# Shaping a nanobody against a cyanobacterial ferredoxin domain

A methionine in a loop near the C-terminus marks the binding site on this target, a (2Fe-2S) ferredoxin domain-containing protein from Cyanobacteriota. Every structure and binding outcome here is computed, not measured.

Target sequence: MADFSTSPSLDRVTSPNEPRPQVFVCQHRSCANNGSAETLQAFQRENLEAFDVLGCGCLGQCSSGPTVRVTSDETWYCRVKAADVPHIVDRHLKGGEPVEEKLNSRIHRMVWGMGNG

Starting nanobody: QVQLQESGGGLVQTGGSLRLSCKASGRGYKIIEMAWSRQAPGKQREFVASIGAAIGLIYYSGSVKGRFTVSRDNAKETVYLQMNDLKPEDSAVYYCAAVAFPEGSPSPDIDDYWGRGTQVTVSS

The predicted pose of the binder on its target:
Amino acid sequence: MADFSTSPSLDRVTSPNEPRPQVFVCQHRSCANNGSAETLQAFQRENLEAFDVLGCGCLGQCSSGPTVRVTSDETWYCRVKAADVPHIVDRHLKGGEPVEEKLNSRIHRMVWGMGNG
Amino acid sequence: QVQLQESGGGLVQTGGSLRLSCKASGRGYKIIEMAWSRQAPGKQREFVASIGAAIGLIYYSGSVKGRFTVSRDNAKETVYLQMNDLKPEDSAVYYCAAVAFPEGSPSPDIDDYWGRGTQVTVSS
């Protein structure tokens, strides 16, 4: 009957007719050589309810692997080790604030002068 | 492909304000970030401000920090640049830019897109 909860957080992650946001962890050879399987497992262990966590093929950024792409806001991370994952989950995926120090600067290249500008 | 259209430029006195808009169009693309750059005659194009798809990724050049504010209306796919306390050295053609790729690609081809620019002239 009445629309529920005044809390905006219940339905804000996905809109009707939108797919769930995804975390892609590149498993291509170069990323795998840098531990991307462990990175993928670290995201999976977080049991994220709002995101699908998927391994994927080449994202074109494997020289900076392991590469992680978050589709909700198109944040691309580089050199993501398994040890980085809890921080990314807490700050970005739960907290809404991307982790700037892990951003892929070749993708997020219009942020020239990041931190000094 | 992504098309970017700037508007809001014009002539303003020193100390004045202007608000630039940049509307993105081009269905079938995902925009990763949008930015403002500027170019004065005889000078290299320089970074002004950028904003990612998420609000938490906002950056300014040192020359405009504290005076300019970038913002985004996701529903309109429009980015704004509020320019306050304008100085003659802010006179330039202001360009909107985007980093984007085609939706649905498993290996996205990420490219830069640029608008045609809008002139800002600050009189002394």
């Amino acid at each position: 009957m009445a629309d529920f909860s005044t809390s905006p957080s219940l339905d804000r992650v996905t809109s009707p007719n939108e797919p769930r946001p995804q975390v892609f962890v590149c498993q291509h050879r170069s990323c795998a050589n840098n531990g991307s399987a462990e990175t993928l497992q670290a995201f999976q262990r977080e049991n994220l309810e709002a995101f699908d966590v998927l391994g994927c093929g080449c994202l074109g950024q494997c020289s900076s692997g392991p590469t992680v792409r978050v589709t909700s806001d198109e944040t691309w991370y580089c050199r993501v080790k398994a040890a980085d994952v809890p921080h990314i989950v807490d700050r970005h995926l739960k907290g809404g604030e991307p982790v700037e120090e892990k951003l892929n600067s070749r993708i997020h290249r219009m942020v020239w002068g990041m931190g000094n500008g | 492909q992504v098309q970017l259209q700037e508007s809001g430029g014009g002539l303003v006195q020193t100390g004045g304000s202007l608000r630039l808009s940049c509307k993105a169009s081009g269905r079938g693309y995902k925009i990763i970030e949008m930015a403002w750059s500027r170019q004065a005659p005889g000078k290299q194009r320089e970074f002004v401000a950028s904003i990612g798809a998420a609000i938490g990724l906002i950056y300014y050049s040192g020359s405009v920090k504290g005076r300019f504010t970038v913002s985004r209306d996701n529903a309109k796919e429009t980015v704004y640049l509020q320019m306050n306390d304008l100085k003659p050295e802010d006179s330039a053609v202001y360009y909107c830019a985007a980093v984007a790729f085609p939706e649905g690609s498993p290996s996205p081809d990420i490219d830069d897109y640029w608008g045609r620019g809008t002139q800002v002239t600050v009189s002394s």

Numbering is sequential along each chain, not by an antibody scheme. Initially that methionine, the target's Met110, meets the binder's Glu33, Ala35, Ala97, Val99 and Asp112. Each round makes replacements in the working design, the best binder so far, and is judged against it.

## 1. Leu57→Phe and Asp112→Glu

This variant is predicted to bind less strongly than the working design. In the CDR2 loop, Leu57 rests against the target's Pro98 and Leu103, while Asp112 in CDR3 forms a salt bridge with the target's Arg109. The variant cannot be placed reliably, so contacts offer no explanation. Both replacements are dropped.

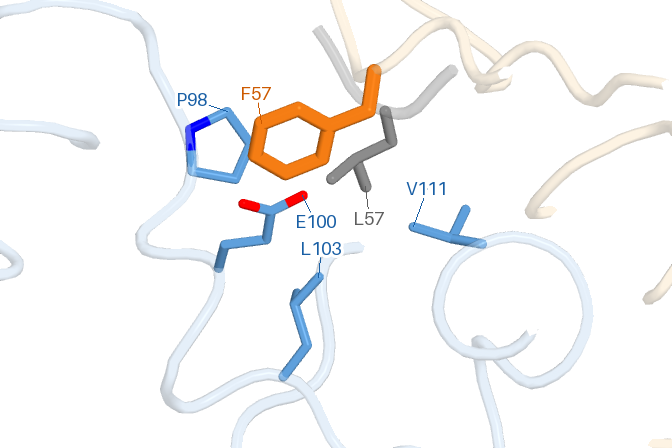
Leu57→Phe near the target's Pro98, Glu100 and Leu103, with the old side chain gray, the new one orange and target residues blue. These views use one predicted model apiece and draw its polar contacts as dashes; the discussion ignores those that don't recur across predictions.

## 2. Glu33→Thr and Pro108→Ile

The variant's predicted affinity rises above that of the working design. In CDR1, Glu33 hydrogen-bonds to the target backbone at Met110; in the shifted pose, Thr33 bonds at Ile107 instead. In CDR3, Pro108 only grazes the target's Trp76, whereas Ile108 lies against it and Leu59. Either change may help, and both are kept.

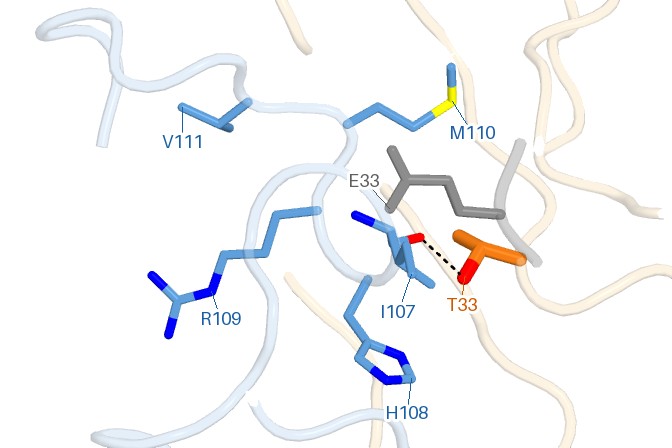
Glu33→Thr beside target residues Ile107 to Val111.

## 3. Ile31→Tyr

Modelled binding with Ile31→Tyr worsens. Neither side chain at this CDR1 position holds a steady contact with the target, and although the pose moves, the contacts do not explain the loss. Ile31 stays.

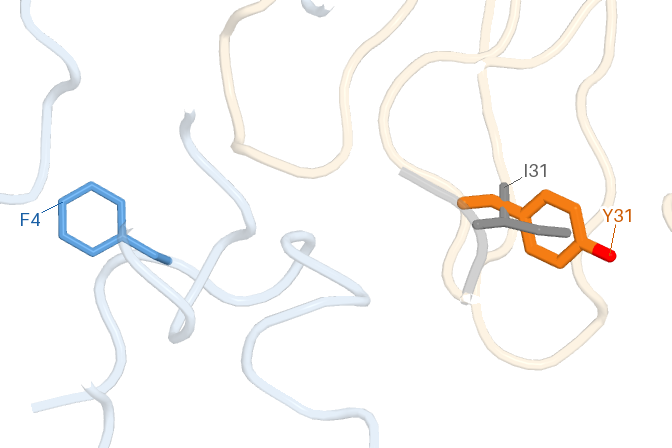
Ile31→Tyr near the target's Phe4.

## 4. Leu57→Met and Asp111→His

Introducing this pair is expected to lower binding. Met57 keeps leucine's target partners and adds Met110, while His111 in CDR3 gives up a faint touch on the target's Arg106. The binder shifts, losing the Thr33 hydrogen bond and the contact of its Ile110 with the target's Trp76, which may outweigh the gain. Neither is kept.

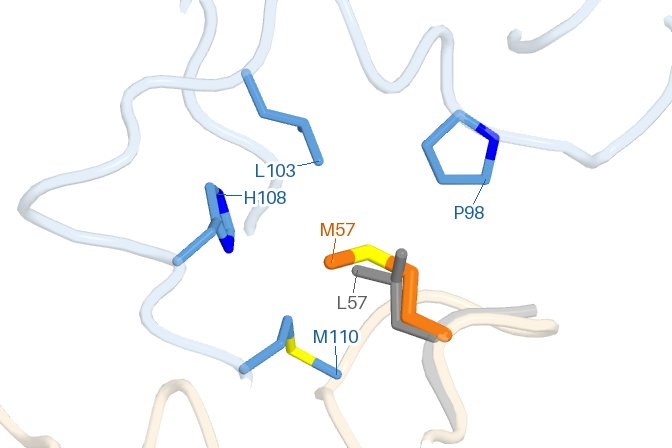
Leu57→Met among the target's Pro98, Leu103, His108 and Met110, with the old binder overlaid on the new pose.

## 5. Ala53→Ile and Leu57→Phe

Next to the working design, this variant is predicted to bind better. Phe57 spreads over the target's Pro98, Glu100 and Leu103, a largely nonpolar surface that plausibly suits a ring. Its CDR2 neighbor Ile53 makes no steady contact, where alanine brushed the target's Asp73 and Glu74. As the pose adjusts, the binder's Ser50 gains a hydrogen bond to the target's Arg109 backbone. Both replacements are carried forward; Phe57 evidently fares differently with a different background and partner than in round 1.

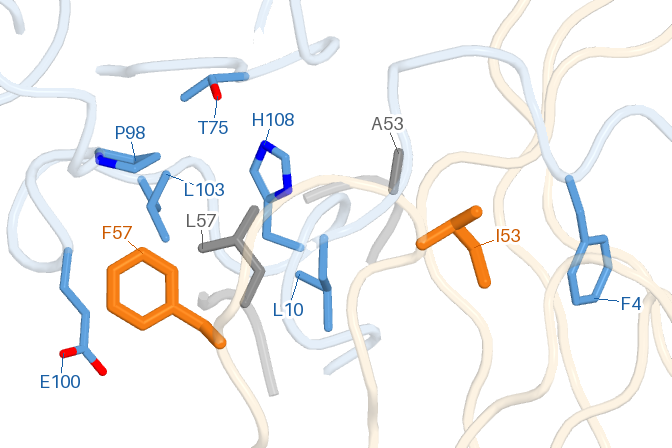
Leu57→Phe and Ala53→Ile, with target residues including Phe4, Pro98, Glu100 and Leu103.

## 6. Ile55→Leu and Ile108→Pro

In this binder, the pair severely impairs predicted binding. Leu55 in CDR2 still meets the target's Asp73, Pro98, Leu103 and His108, and Pro108 still meets its Trp76. The pose changes, however, and the binder's Thr33 and Ala35 leave the target's Met110, a possible cause. Both isoleucines stay.

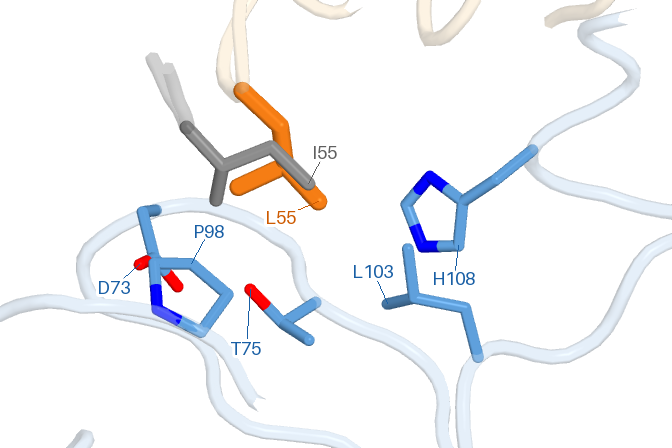
Ile55→Leu among the target's Asp73, Pro98, Leu103 and His108.

## 7. Ala35→Leu and Phe101→Asn

The variant is computed to bind far less strongly than the working design. Ala35 in CDR1 touches the target's Met110, but leucine does not, perhaps being too large to fit. In CDR3, Asn101 trades the ring's contact with the target's Glu74 for a hydrogen bond to Arg69. The binder's Ile110 also leaves the target's Trp76 and Ile107. Both are discarded.

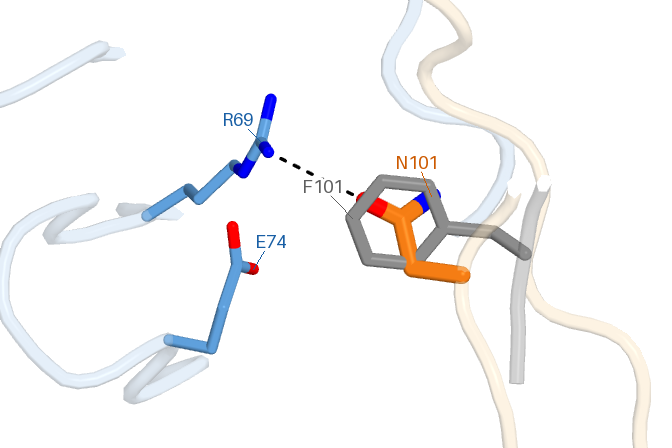
Phe101→Asn near the target's Arg69 and Glu74.

## 8. Tyr29→Trp and Ala97→Phe

Predicted affinity stays about level with the working design. Trp29 in CDR1 gains a backbone-to-backbone hydrogen bond with the target's Asp3, and Phe97 in CDR3 meets the target's Arg109 instead of Met110. The binder's Thr33, Ala35 and Val99 also lose that methionine, so gains and losses may cancel. The working design is unchanged.

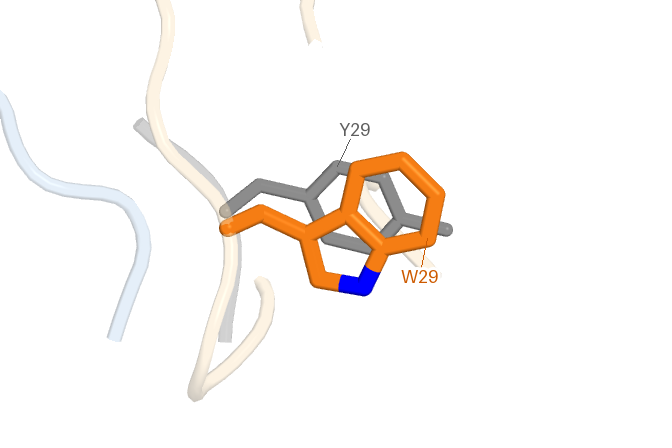
Tyr29→Trp, with no target residue close enough to be drawn.

## 9. Tyr59→Pro and Phe101→Val

Modelled binding with this pair worsens sharply. Tyr59 in CDR2 hydrogen-bonds to the target's Glu100 and leans on Arg109; proline has neither the hydroxyl nor the reach. Val101 only skims the target's Glu74, which phenylalanine covers. Losing either ring could be responsible, and both aromatics are retained.

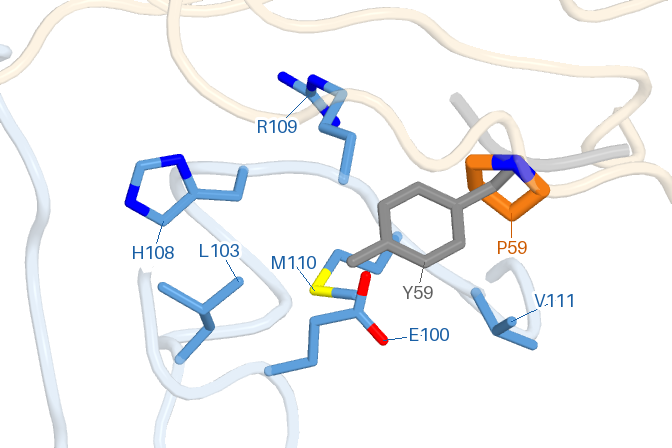
Tyr59→Pro near the target's Glu100, Arg109 and Met110.

## 10. Ile55→Leu and Ile108→Gly

Introducing these replacements is expected to lower binding greatly. Leu55 this time loses the target's Pro98 and Leu103, while Gly108, lacking a side chain, leaves the target's Trp76. As in round 6, both isoleucines change together, so their contributions cannot be separated. Neither replacement is kept.

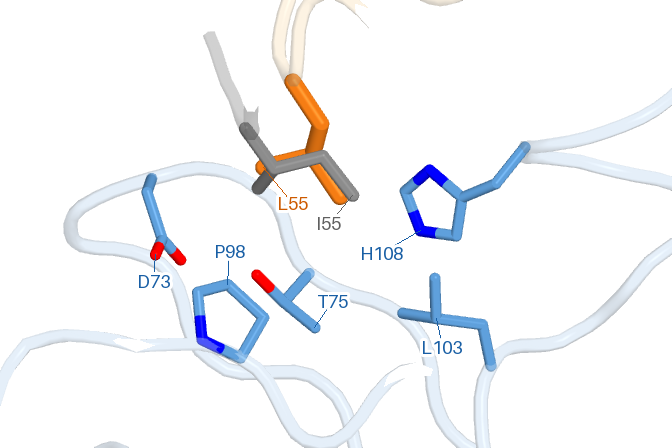
Ile55→Leu with the target's Asp73, Pro98, Leu103 and His108.

## 11. Ile32→Phe and Gly56→Tyr

Compared with the working design, this variant is predicted to bind far worse. Phe32 in CDR1 keeps the contact with the target's Ile107, and Tyr56 in CDR2 adds one with its Pro98. Yet the binder moves, losing the Ser50 hydrogen bond and Ala35's contact with the target's Met110. The added bulk may displace it. Both are dropped.

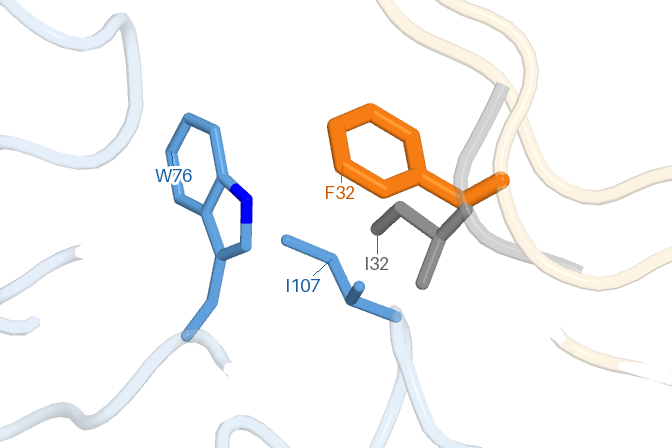
Ile32→Phe beside the target's Trp76 and Ile107, with the old binder overlaid on the new pose.

## 12. Ala54→Asn and Ile110→Leu

Placed in this binder, the pair improves predicted binding. Leu110 in CDR3 meets the target's Trp76 and Ile107 as isoleucine does, and Asn54 in CDR2 touches the target's Asp73 more lightly than alanine. These contacts do not account for the gain. Both join the working design.

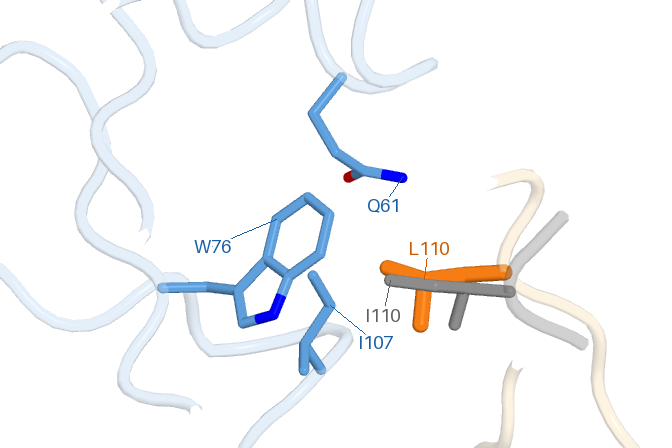
Ile110→Leu against the target's Gln61, Trp76 and Ile107.

## 13. Phe57→Leu and Asp109→Glu

This variant is computed to bind less strongly than the working design. Leu57 keeps the target's Glu100 but loses its Leu103, as does the binder's Ile55. Neither acid at position 109 in CDR3 makes a steady contact, so the lost ring is the likelier cause. Neither replacement is adopted.

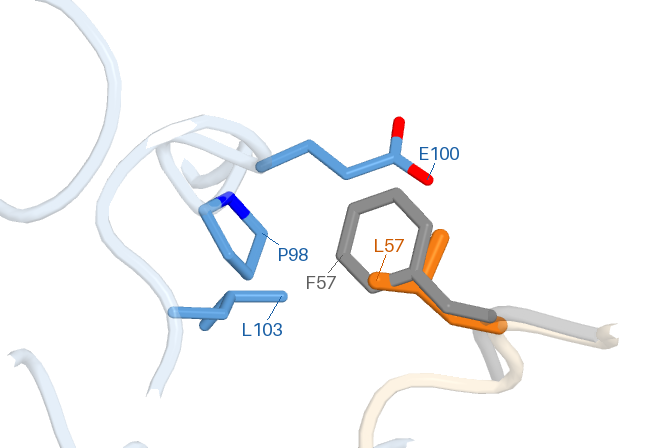
Phe57→Leu near the target's Pro98, Glu100 and Leu103.

## 14. Gly56→Pro

With Gly56→Pro, predicted affinity climbs above that of the working design. Glycine makes no steady contact, whereas proline settles against the target's Pro98, which the binder's Phe57 now also reaches. Its compact ring may add nonpolar surface and stiffen CDR2 without the bulk of the tyrosine tried earlier. It is carried forward.

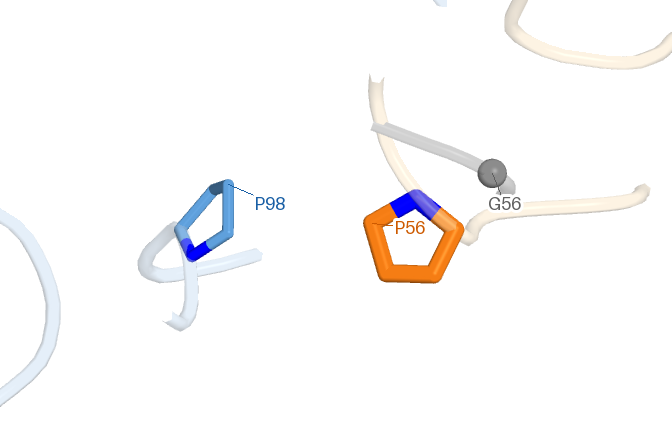
Gly56→Pro facing the target's Pro98.

## 15. Thr33→Glu

Modelled binding with Thr33→Glu deteriorates greatly. Glutamate still touches the target's His108 and Met110 but loses the hydrogen bond to its Ile107 backbone. This lone reversal shows that threonine matters in the predictions, probably because a short hydroxyl side chain fits here better than a long, charged one. Thr33 stays.

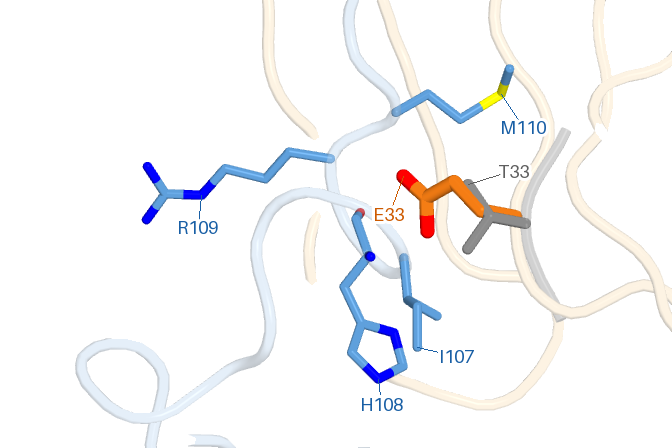
Thr33→Glu beside the target's Ile107, His108, Arg109 and Met110.

## 16. Ser50→Asp and Ile108→Gly

Introducing this pair is expected to lower binding. In CDR2, Asp50 hydrogen-bonds to the target backbone at Met110 instead of Arg109, and Gly108 again leaves the target's Trp76. A new salt bridge from the binder's Lys30 to the target's Glu74 apparently does not compensate. Both are discarded.

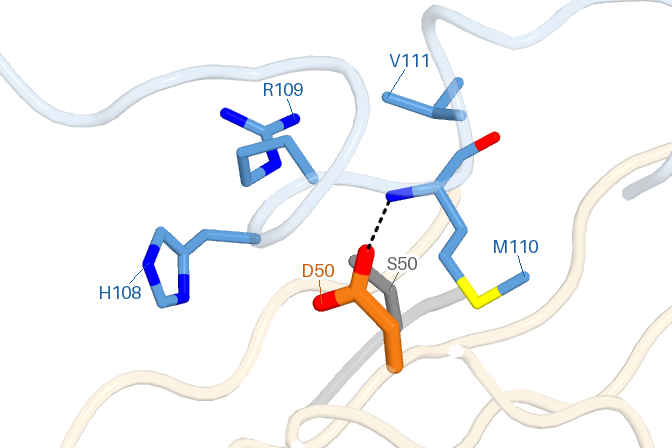
Ser50→Asp beside target residues His108 to Val111.

## What the target wants

The best design, from round 14, carries Glu33→Thr, Ala53→Ile, Ala54→Asn, Gly56→Pro, Leu57→Phe, Pro108→Ile and Ile110→Leu. It is predicted to bind far better than the starting nanobody, with a confidently modelled interface.

Final design: QVQLQESGGGLVQTGGSLRLSCKASGRGYKIITMAWSRQAPGKQREFVASIGINIPFIYYSGSVKGRFTVSRDNAKETVYLQMNDLKPEDSAVYYCAAVAFPEGSPSIDLDDYWGRGTQVTVSS

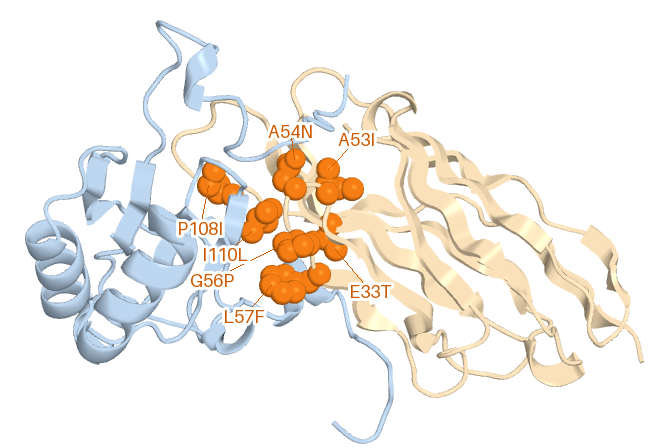
The final complex, with the target pale blue, the binder pale orange and side chains that differ from the start as orange spheres.

The predictions favor short hydroxyl side chains, the binder's Thr33 and Ser50, bonding to the target backbone at Ile107 and Arg109. The target's Met110 is enclosed by the binder's Ala35, Phe47 and Val99. The target's Pro98 and Leu103 patch suits a nonpolar CDR2 run of Ile55, Pro56 and Phe57, with Tyr59 bonding to the target's Glu100. The target's Trp76 takes aliphatic residues at binder positions 32, 108 and 110, and its Glu74 takes the ring of Phe101. The target's Phe4 also meets CDR1 and the framework, though this contact is little tested.

The clearest thing to avoid is glutamate at binder position 33. The predictions also disfavor variants with extra bulk at 32, 35 or 56, leucine at 55, glycine or proline at 108, or no aromatic at 59 or 101, though these verdicts rest on paired replacements. Only Thr33, Pro56 and the retained Ile31 are supported by single replacements.